The target is an IS200/IS605 family transposase from Chloroflexota; the sequence used here may be one domain of it.

Target sequence: MPFWRNYYHIVWATKNREPFITPTIEPRLFAYIVRKSAELGAYVYAIDGWTEHTHAVAAIPPHVAVSHWVKTIKGASSHDLNQQGLPSHFAWQRGYGVLTLGQR

Starting binder sequence: GLHLNLTMVMVDDDALEEAKKIKKRYLKFEKEVVGEGKAKNIEEAIKLGDKFMKELALLHDFSLFDIVALQISEPEN

Structure prediction before any mutation:
Amino acid sequence: MPFWRNYYHIVWATKNREPFITPTIEPRLFAYIVRKSAELGAYVYAIDGWTEHTHAVAAIPPHVAVSHWVKTIKGASSHDLNQQGLPSHFAWQRGYGVLTLGQR
Amino acid sequence: GLHLNLTMVMVDDDALEEAKKIKKRYLKFEKEVVGEGKAKNIEEAIKLGDKFMKELALLHDFSLFDIVALQISEPEN
């Protein structure tokens, strides 16, 4: 059985593009995402963004669904920031509909 | 060979028109990388994917989406 290499470029945004990601909180947020990803077996090659969105490049093992990885790090990071008041109302944008492309 | 996939999780039906625009851009990108062989290996495909996703983030309102994820994969040797 072949061993798959799965790489993802993933972008997600703050709720309503609020500019929550300040230079003060950015290093904490990115470090938290990298550490939390490692707990799920994912390796983050790169993470950057702007005040209202985050872009990550990660290798995610085949047994971890990308949707699970993203929802876990979004939930955990917002909780961590809220607990520290950075800010207490930090929120990521949430969605409900799914569209998948690339049936090759 | 290389396998590409794009997943968009929309906030609601308001995102549909933006998703259609992203779909058009993605299908062109997929054709270039896979169909026309623009990437010689997975490392090059990852670099092209990074550029593509950053361009999408500049051109589109990503607050309309929970997740926009580009998957690039291949079987290991």
């Amino acid at each position: 059985m072949p061993f798959w290499r799965n790489y993802y470029h993933i972008v997600w945004a703050t709720k309503n593009r609020e500019p929550f990601i300040t230079p003060t909180i950015e290093p904490r947020l990115f470090a938290y995402i990298v550490r939390k990803s490692a707990e799920l077996g994912a390796y983050v090659y790169a993470i950057d963004g702007w005040t209202e969105h985050t872009h990550a490049v990660a290798a995610i093992p085949p047994h971890v669904a990308v949707s699970h990885w993203v929802k876990t790090i979004k939930g955990a990071s917002s909780h961590d920031l809220n607990q520290q008041g950075l800010p207490s109302h930090f929120a990521w944008q949430r969605g409900y509909g799914v569209l998948t492309l690339g049936q090759r | 060979g290389l396998h590409l996939n794009l997943t968009m999780v929309m906030v609601d039906d308001d995102a549909l028109e933006e998703a259609k625009k992203i779909k058009k851009r993605y299908l062109k990108f997929e054709k270039e990388v896979v169909g026309e062989g623009k990437a010689k290996n997975i490392e090059e495909a990852i670099k092209l994917g990074d550029k593509f996703m950053k361009e999408l983030a500049l051109l589109h309102d990503f607050s309309l989406f929970d997740i926009v994820a580009l998957q690039i994969s291949e079987p290991e040797n």

Every structure and every effect described here is computed, the effects being read from a structure prediction model's view of the interface, and none has been confirmed by experiment.

## Ile67 to Ser

Ile67 lies in the binder's second strand, where its side chain rests against the target's Val70. The substitution puts a small, polar serine there. Put simply, Ile67 to Ser is predicted to make this binder stick to the target less tightly, and the parent sequence is kept. The model also shifts the binder into a different pose, in which Ser67 meets the target's Tyr96 instead of Val70. A likely reason is that serine offers too little greasy surface to hold the valine contact.

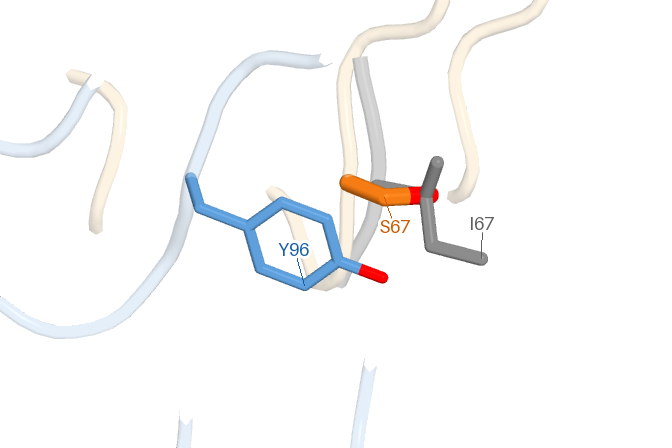
Ile67 to Ser, with the old binder laid onto the new pose: old side chain gray, new one orange, and the target's Tyr96 blue. In every panel, a dashed line is a polar contact in that particular model; only those that persist from model to model count as bonds in the text.

## Ala69 to Ser with Glu74 to Gln

Both residues sit in strand 2. Ala69 touches the target's Ile10; Glu74 pairs backbone to backbone with the target's Arg5 and also forms a salt bridge with it. Mutant: Ala69 to Ser, Glu74 to Gln; predicted classification: affinity-reducing. The parent sequence stands. Ser69 still touches Ile10, and Gln74 keeps the backbone pairing but not the salt bridge. Glutamine carries no charge, so the lost attraction to Arg5 probably contributes, although the two substitutions are not separated.

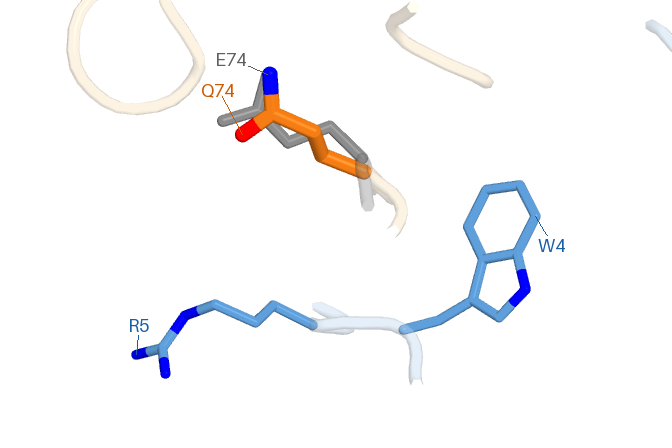
Glu74 to Gln, with the target's Trp4 and Arg5.

## Met8 to Gly with Val68 to Ile

Met8, in strand 1, pairs through its backbone with the target's Leu99 and covers it with its side chain. Val68, in strand 2, pairs through its backbone with the target's Val11. If Met8 to Gly and Val68 to Ile are engineered into this binder, the target is predicted to find it a tighter partner. Both are carried forward. Each backbone pairing survives. Gly8 has no side chain to cover Leu99, but Met10 now does so, which may offset the loss. Leu6 also gains a backbone bond with the target's Gly102, while a few contacts elsewhere disappear. Which substitution matters more is unknown.

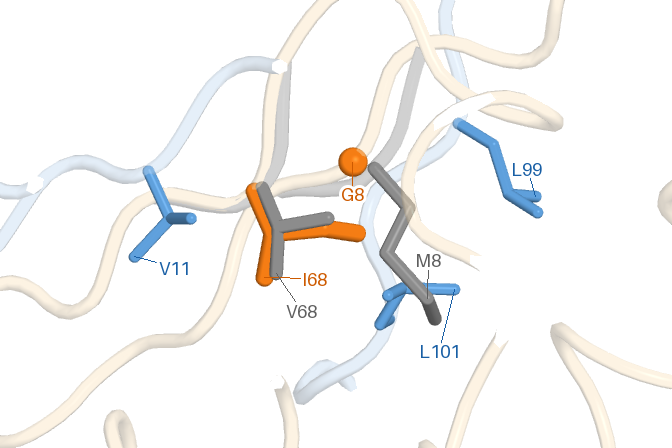
Met8 to Gly and Val68 to Ile, with the target's Val11, Leu99 and Leu101.

## Asp50 to Leu

Asp50 is in helix 2, against the target's His9. The substitution exchanges a negative charge for a greasy side chain. Next to the parent sequence, the Asp50 to Leu variant is predicted to bind the target about equally well, so it is not adopted. Leu50 still rests on His9. Elsewhere, small gains, such as a hydrogen bond from Gln71 to the target's Tyr8, accompany small losses, such as Lys54's contact with His55. The His9 contact apparently does not depend on a charge at position 50.

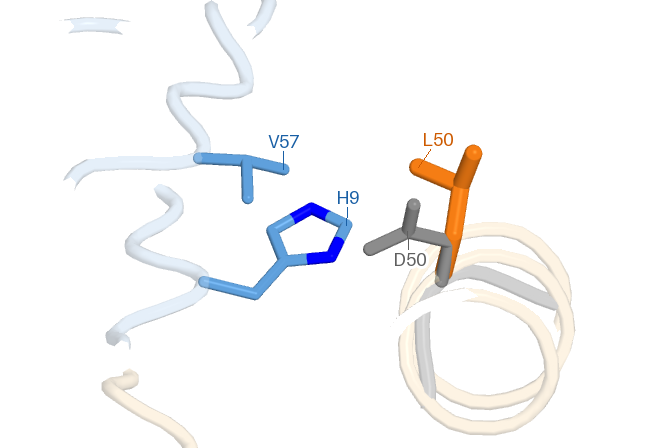
Asp50 to Leu, with the target's His9 and Val57.

## Ile22 to Arg

Ile22, in helix 1, lies against the target's Leu101. Arginine is longer and positively charged. Scoring Ile22 to Arg suggests much poorer binding to the target, and the parent sequence remains. The model no longer settles on a trustworthy placement for the binder, so there are no new contacts to read. The plausible cause is the mismatch between a charged side chain and a greasy neighbor.

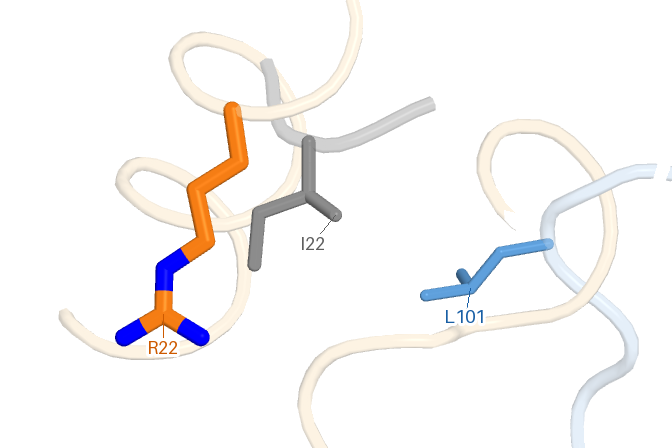
Ile22 to Arg, with the variant laid onto the parent's pose and the target's Leu101 shown.

## Val11 to Ala with Asp50 to Leu

Val11, in the loop after strand 1, touches the target's Gln93. Here it is shortened to alanine while Asp50, beside the target's His9, again becomes leucine. Due to Val11 to Ala and Asp50 to Leu, the interaction is predicted to be essentially undisturbed; neither substitution is kept. Ala11 still reaches Gln93 and Leu50 still reaches His9. Alanine seems to retain enough of the side chain for this contact.

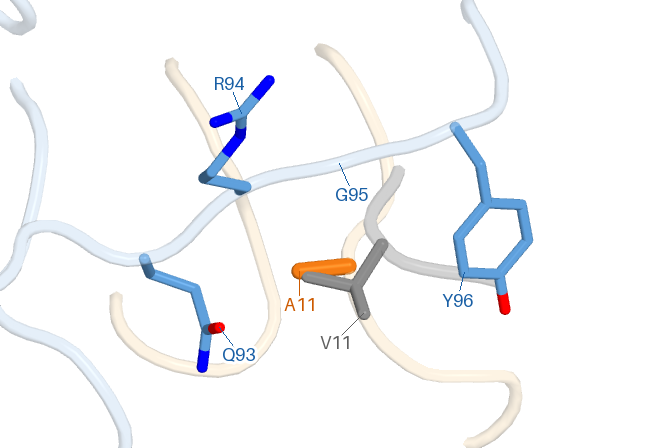
Val11 to Ala, with the target's Gln93, Arg94, Gly95 and Tyr96.

## Gly8 to Ile with Glu74 to Val

Gly8 pairs through its backbone with the target's Leu99, and Glu74 does the same with Arg5. Put simply, Gly8 to Ile and Glu74 to Val are predicted to make this binder stick to the target less tightly. The parent sequence is retained. Val74 keeps its backbone pairing and rests on Arg5, but Ile8 loses the pairing with Leu99 and makes only slight contact there. Isoleucine branches close to the backbone, unlike the original methionine, and may crowd the strand; the contribution of Val74 cannot be separated.

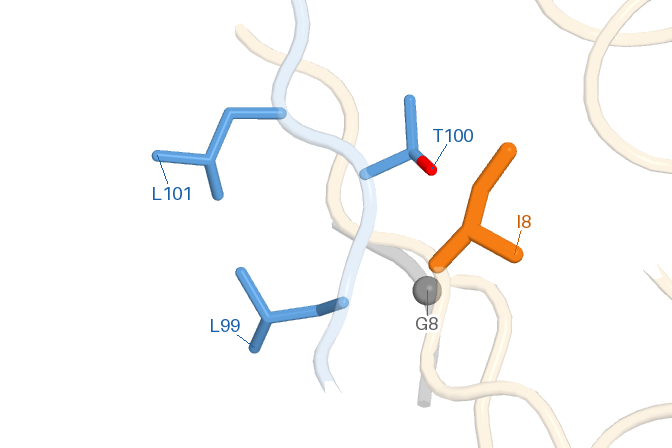
Gly8 to Ile, with the target's Leu99, Thr100 and Leu101.

## Ile67 to Val

Position 67 returns, this time with a side chain just one carbon shorter. Ile67 rests on the target's Val70. Mutant: Ile67 to Val; predicted classification: affinity-enhancing. The substitution is carried forward. Val67 makes the same contact with Val70, so the listed contacts do not explain the gain. A slightly slimmer greasy side chain may simply fit better.

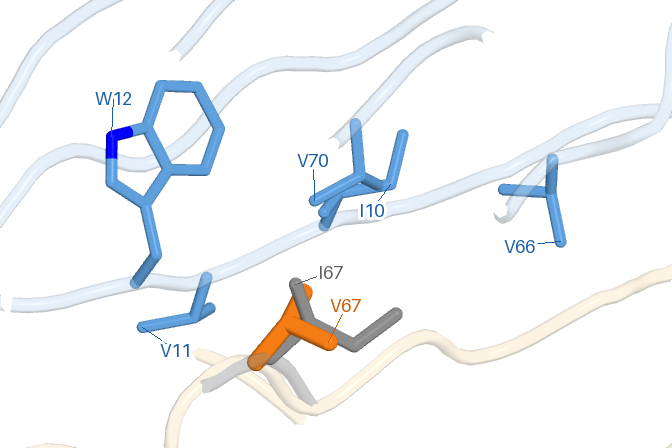
Ile67 to Val, with the target's Ile10, Val11, Trp12, Val66 and Val70.

## Ala69 to Leu, Pro75 to Ala and Glu76 to Ala

These three positions lie at or near the end of the chain. Ala69 touches the target's Ile10, and Pro75 rests on Trp4. Glu76 pairs through its backbone with Phe3 and forms a salt bridge with Arg5. If all three substitutions are engineered into this binder, the target is predicted to find it a far looser partner, and the parent sequence stays. No dependable pose emerges. Alanine at 76 removes a charge that faced Arg5, one possible factor among three that remain entangled.

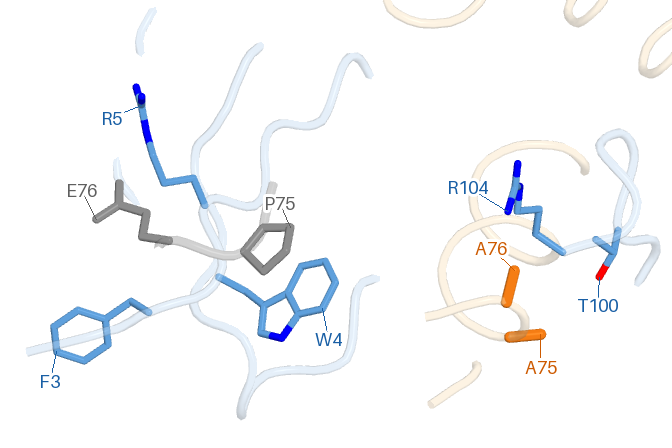
Pro75 to Ala and Glu76 to Ala, with the variant laid onto the parent's pose and the target's Phe3, Trp4, Arg5, Thr100 and Arg104 shown.

## Asp50 to Leu, Met53 to Tyr and Glu76 to Lys

In helix 2, Asp50 touches the target's His9, and Met53 rests on His9 and Val11. Glu76, in the final loop, pairs through its backbone with Phe3 and bridges to Arg5. Next to the parent sequence, the variant with all three substitutions is predicted to bind the target better, and all three are carried forward. Tyr53 now touches the target's Val11, His53 and His55 and forms a hydrogen bond with His53. Lys76 keeps the backbone pairing but gives up the salt bridge. Tyrosine's ability to combine aromatic contact with a hydrogen bond is a likely contributor, though the trio is not dissected.

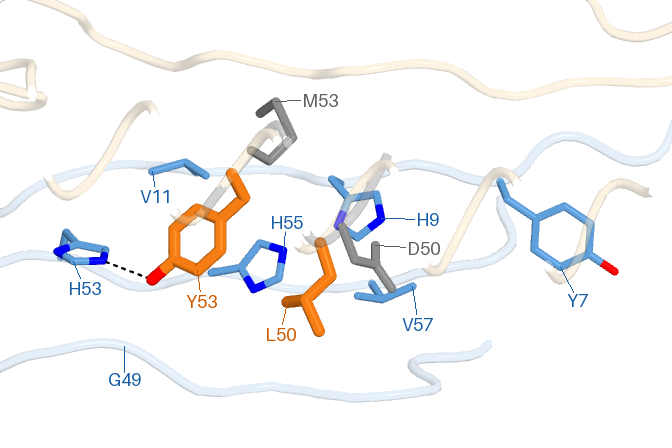
Met53 to Tyr and Asp50 to Leu, with the target's Tyr7, His9, Val11, Gly49, His53, His55 and Val57.

## Glu43 to Asn with Phe65 to Tyr

Glu43, in helix 2, forms a salt bridge with the target's Arg5. Phe65, in the loop before strand 2, only grazes Gln93. Scoring Glu43 to Asn and Phe65 to Tyr suggests much poorer binding to the target; the parent sequence is kept. Asn43 has no lasting contact with the target, while Tyr65 grazes Gln93 as before. Losing the negative charge opposite Arg5 is the more visible change, but the pair was tried only together.

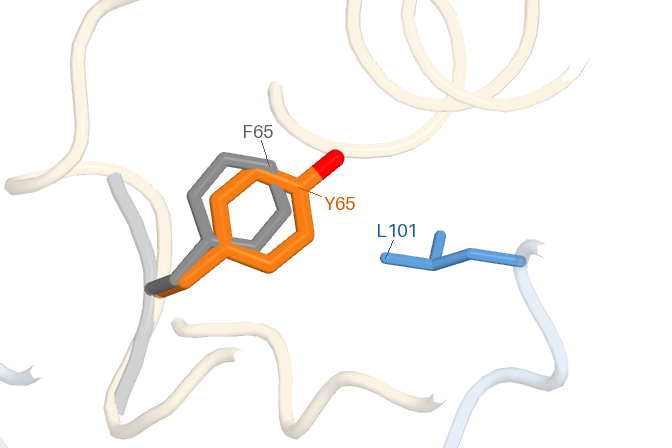
Phe65 to Tyr, with the target's Leu101.

## Thr7 to Lys with Gly49 to Pro

Thr7, in strand 1, lightly touches the target from Val98 to Leu101. Gly49, in helix 2, lightly touches His9. Due to Thr7 to Lys and Gly49 to Pro, the interaction is predicted to be severely undermined, and neither is adopted. The model finds no reliable pose. Proline commonly disrupts helices, so it is a reasonable suspect, but lysine's share is unknown.

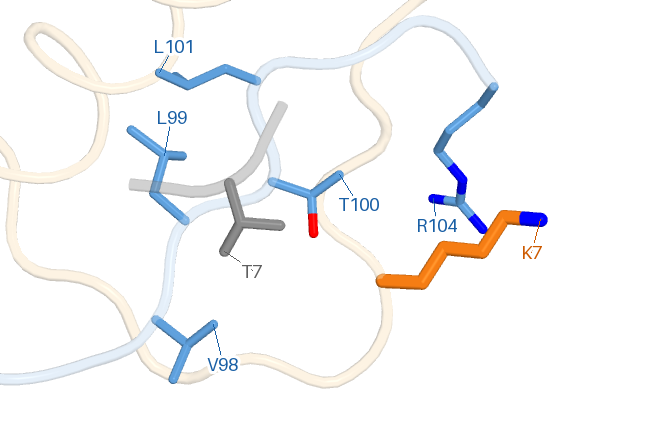
Thr7 to Lys, with the variant laid onto the parent's pose and the target's Val98, Leu99, Thr100, Leu101 and Arg104 shown.

## Gly8 to Lys, Ile22 to Tyr and Asp66 to Ser

Gly8 pairs with the target's Leu99, and Ile22 lightly touches Leu101. Asp66, which opens strand 2, is busier: it forms a salt bridge with the target's Lys74, its side chain bonds to the backbone of Gly95, and it rests on Arg94. Put simply, these three substitutions are predicted to make this binder stick to the target far less tightly. The parent sequence remains, and no credible pose is available to inspect. Serine cannot replace aspartate's charge opposite Lys74, which may be part of the cause.

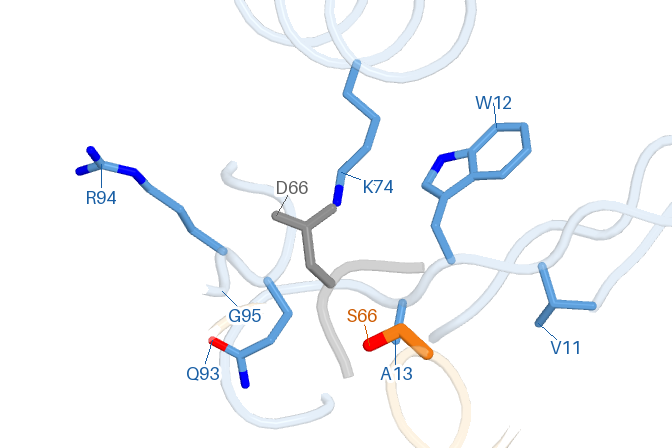
Asp66 to Ser, with the variant laid onto the parent's pose and the target's Val11, Trp12, Ala13, Lys74, Gln93, Arg94 and Gly95 shown.

## Val9 to His, Asp66 to Tyr and Ala69 to Trp

Val9, in strand 1, touches the target's Gly95. Asp66 holds the Lys74 and Gly95 contacts just described, and Ala69 lightly meets His9 and Ile10. Mutant: Val9 to His, Asp66 to Tyr, Ala69 to Trp; predicted classification: strongly affinity-reducing. None is kept, and the placement is again unresolved. Tyrosine lacks aspartate's charge and tryptophan is far larger than alanine; either could contribute.

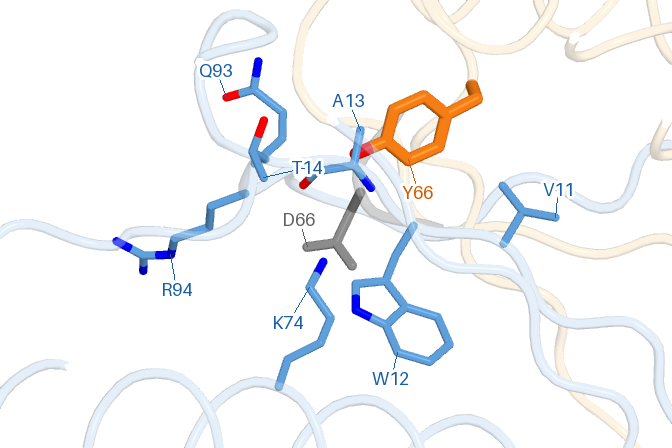
Asp66 to Tyr, with the variant laid onto the parent's pose and the target's Val11, Trp12, Ala13, Thr14, Lys74, Gln93 and Arg94 shown.

## Leu6 to Val, Leu27 to Gly and Phe62 to Leu

Leu6, in strand 1, pairs with the target's Leu101 and Gly102 and rests on Leu101. Leu27, in helix 1, grazes Gln103, and Phe62, in a loop, covers Val11 and His53. If these substitutions are engineered into this binder, the target is predicted to find it a much looser partner. The parent sequence stays, with no trustworthy pose for the variant. All three trim greasy bulk, which may weaken the binder's packing, but the effects are not separated.

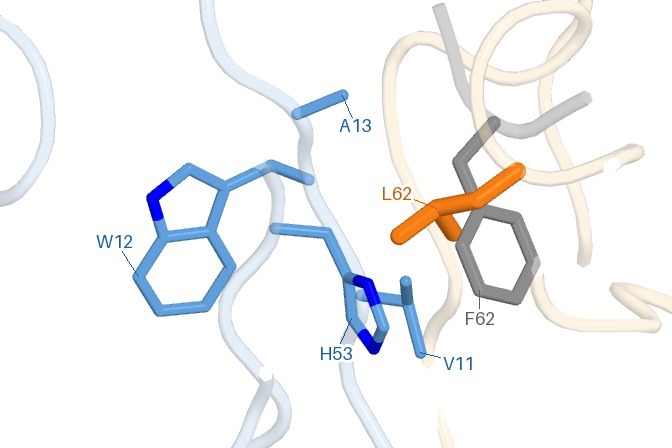
Phe62 to Leu, with the variant laid onto the parent's pose and the target's Val11, Trp12, Ala13 and His53 shown.

## Glu30 to Thr with Asp61 to Asn

Glu30, in helix 1, only grazes the target's Gln103. Asp61, in the loop before strand 2, forms a salt bridge with Arg17. Next to the parent sequence, the variant carrying both substitutions is predicted to bind the target far worse, and neither is adopted. No firm pose is returned. Asparagine is close to aspartate in size but uncharged, so the lost attraction to Arg17 is a plausible factor.

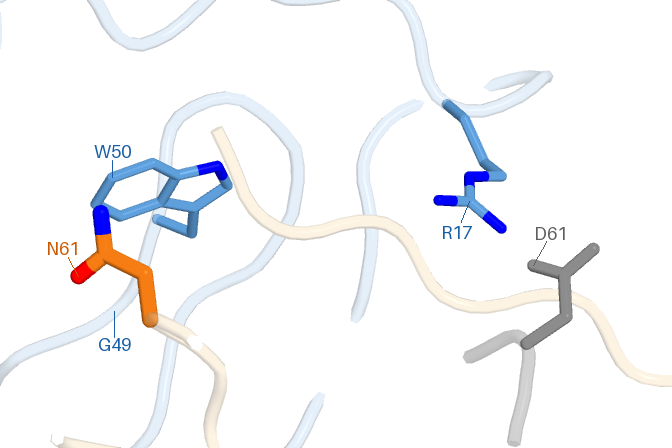
Asp61 to Asn, with the variant laid onto the parent's pose and the target's Arg17, Gly49 and Trp50 shown.

## Glu30 to Lys, Tyr53 to Leu and Ile72 to Val

Glu30 grazes the target's Gln103. Tyr53 touches Val11, His53 and His55 and hydrogen-bonds to His53, while Ile72, in strand 2, pairs through its backbone with Tyr7. Scoring the three substitutions together suggests poorer binding to the target, and the parent sequence is kept. Val72 preserves its pairing, and Lys30 finds no lasting contact. Leu53 rests on His9, Val11 and His55 but loses His53, as does Phe62. Leucine cannot form tyrosine's hydrogen bond, a likely part of the decline.

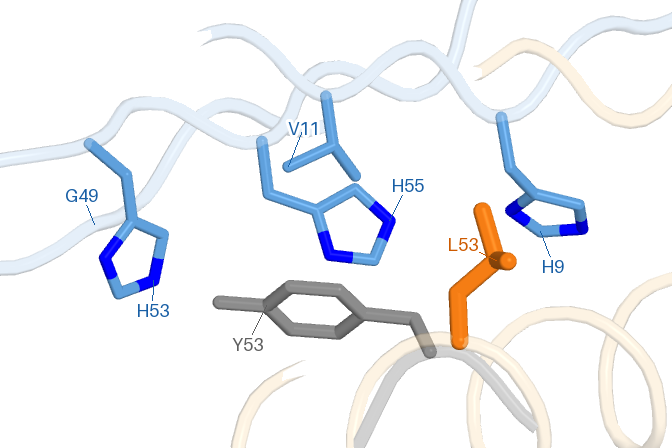
Tyr53 to Leu, with the target's His9, Val11, Gly49, His53 and His55.

## The best design

The best predicted design is the variant that introduced Leu50, Tyr53 and Lys76 on top of Gly8, Ile68 and Val67. It is predicted to bind far better than the starting sequence.

Final binder sequence: GLHLNLTGVMVDDDALEEAKKIKKRYLKFEKEVVGEGKAKNIEEAIKLGLKFYKELALLHDFSLFDVIALQISEPKN

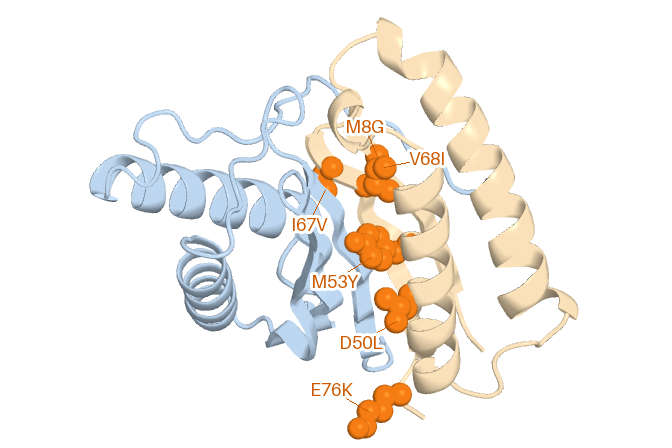
The whole final complex, target pale blue and binder pale orange, with the side chains that differ from the start as orange spheres.

## What this target wants from a binder

The predictions favor two binder strands that pair with the target's backbone, strand 1 along Tyr96 to Gly102 and strand 2 along Phe3 to Val11. Position 8 works best here as glycine, introduced alongside Ile68; isoleucine and lysine appear only in weaker combinations.

Position 67 gives the clearest lesson, because each substitution was tried alone: it favors a compact greasy side chain, with valine ahead of isoleucine and serine behind both. Position 22 also favors a greasy residue, since arginine alone is very costly. Alanine is the safest choice at 69, where serine, leucine and tryptophan all occur in losing combinations.

The target's positive residues appear to want negative partners: Asp66 for Lys74, Asp61 for Arg17, and Glu43 and Glu74 for Arg5. Every variant that neutralizes one of these is predicted to be weaker, though always with another substitution present. Position 76 is an exception to the pattern, as lysine belongs to a winning trio.

Near the target's His53 and His55, tyrosine at 53 is favored, with Phe62 beside it. Positions 11 and 50 are more forgiving. The predictions advise against placing charge beside Leu101 and, more tentatively, against proline in helix 2 or trimming the greasy residues at 6, 27 and 62.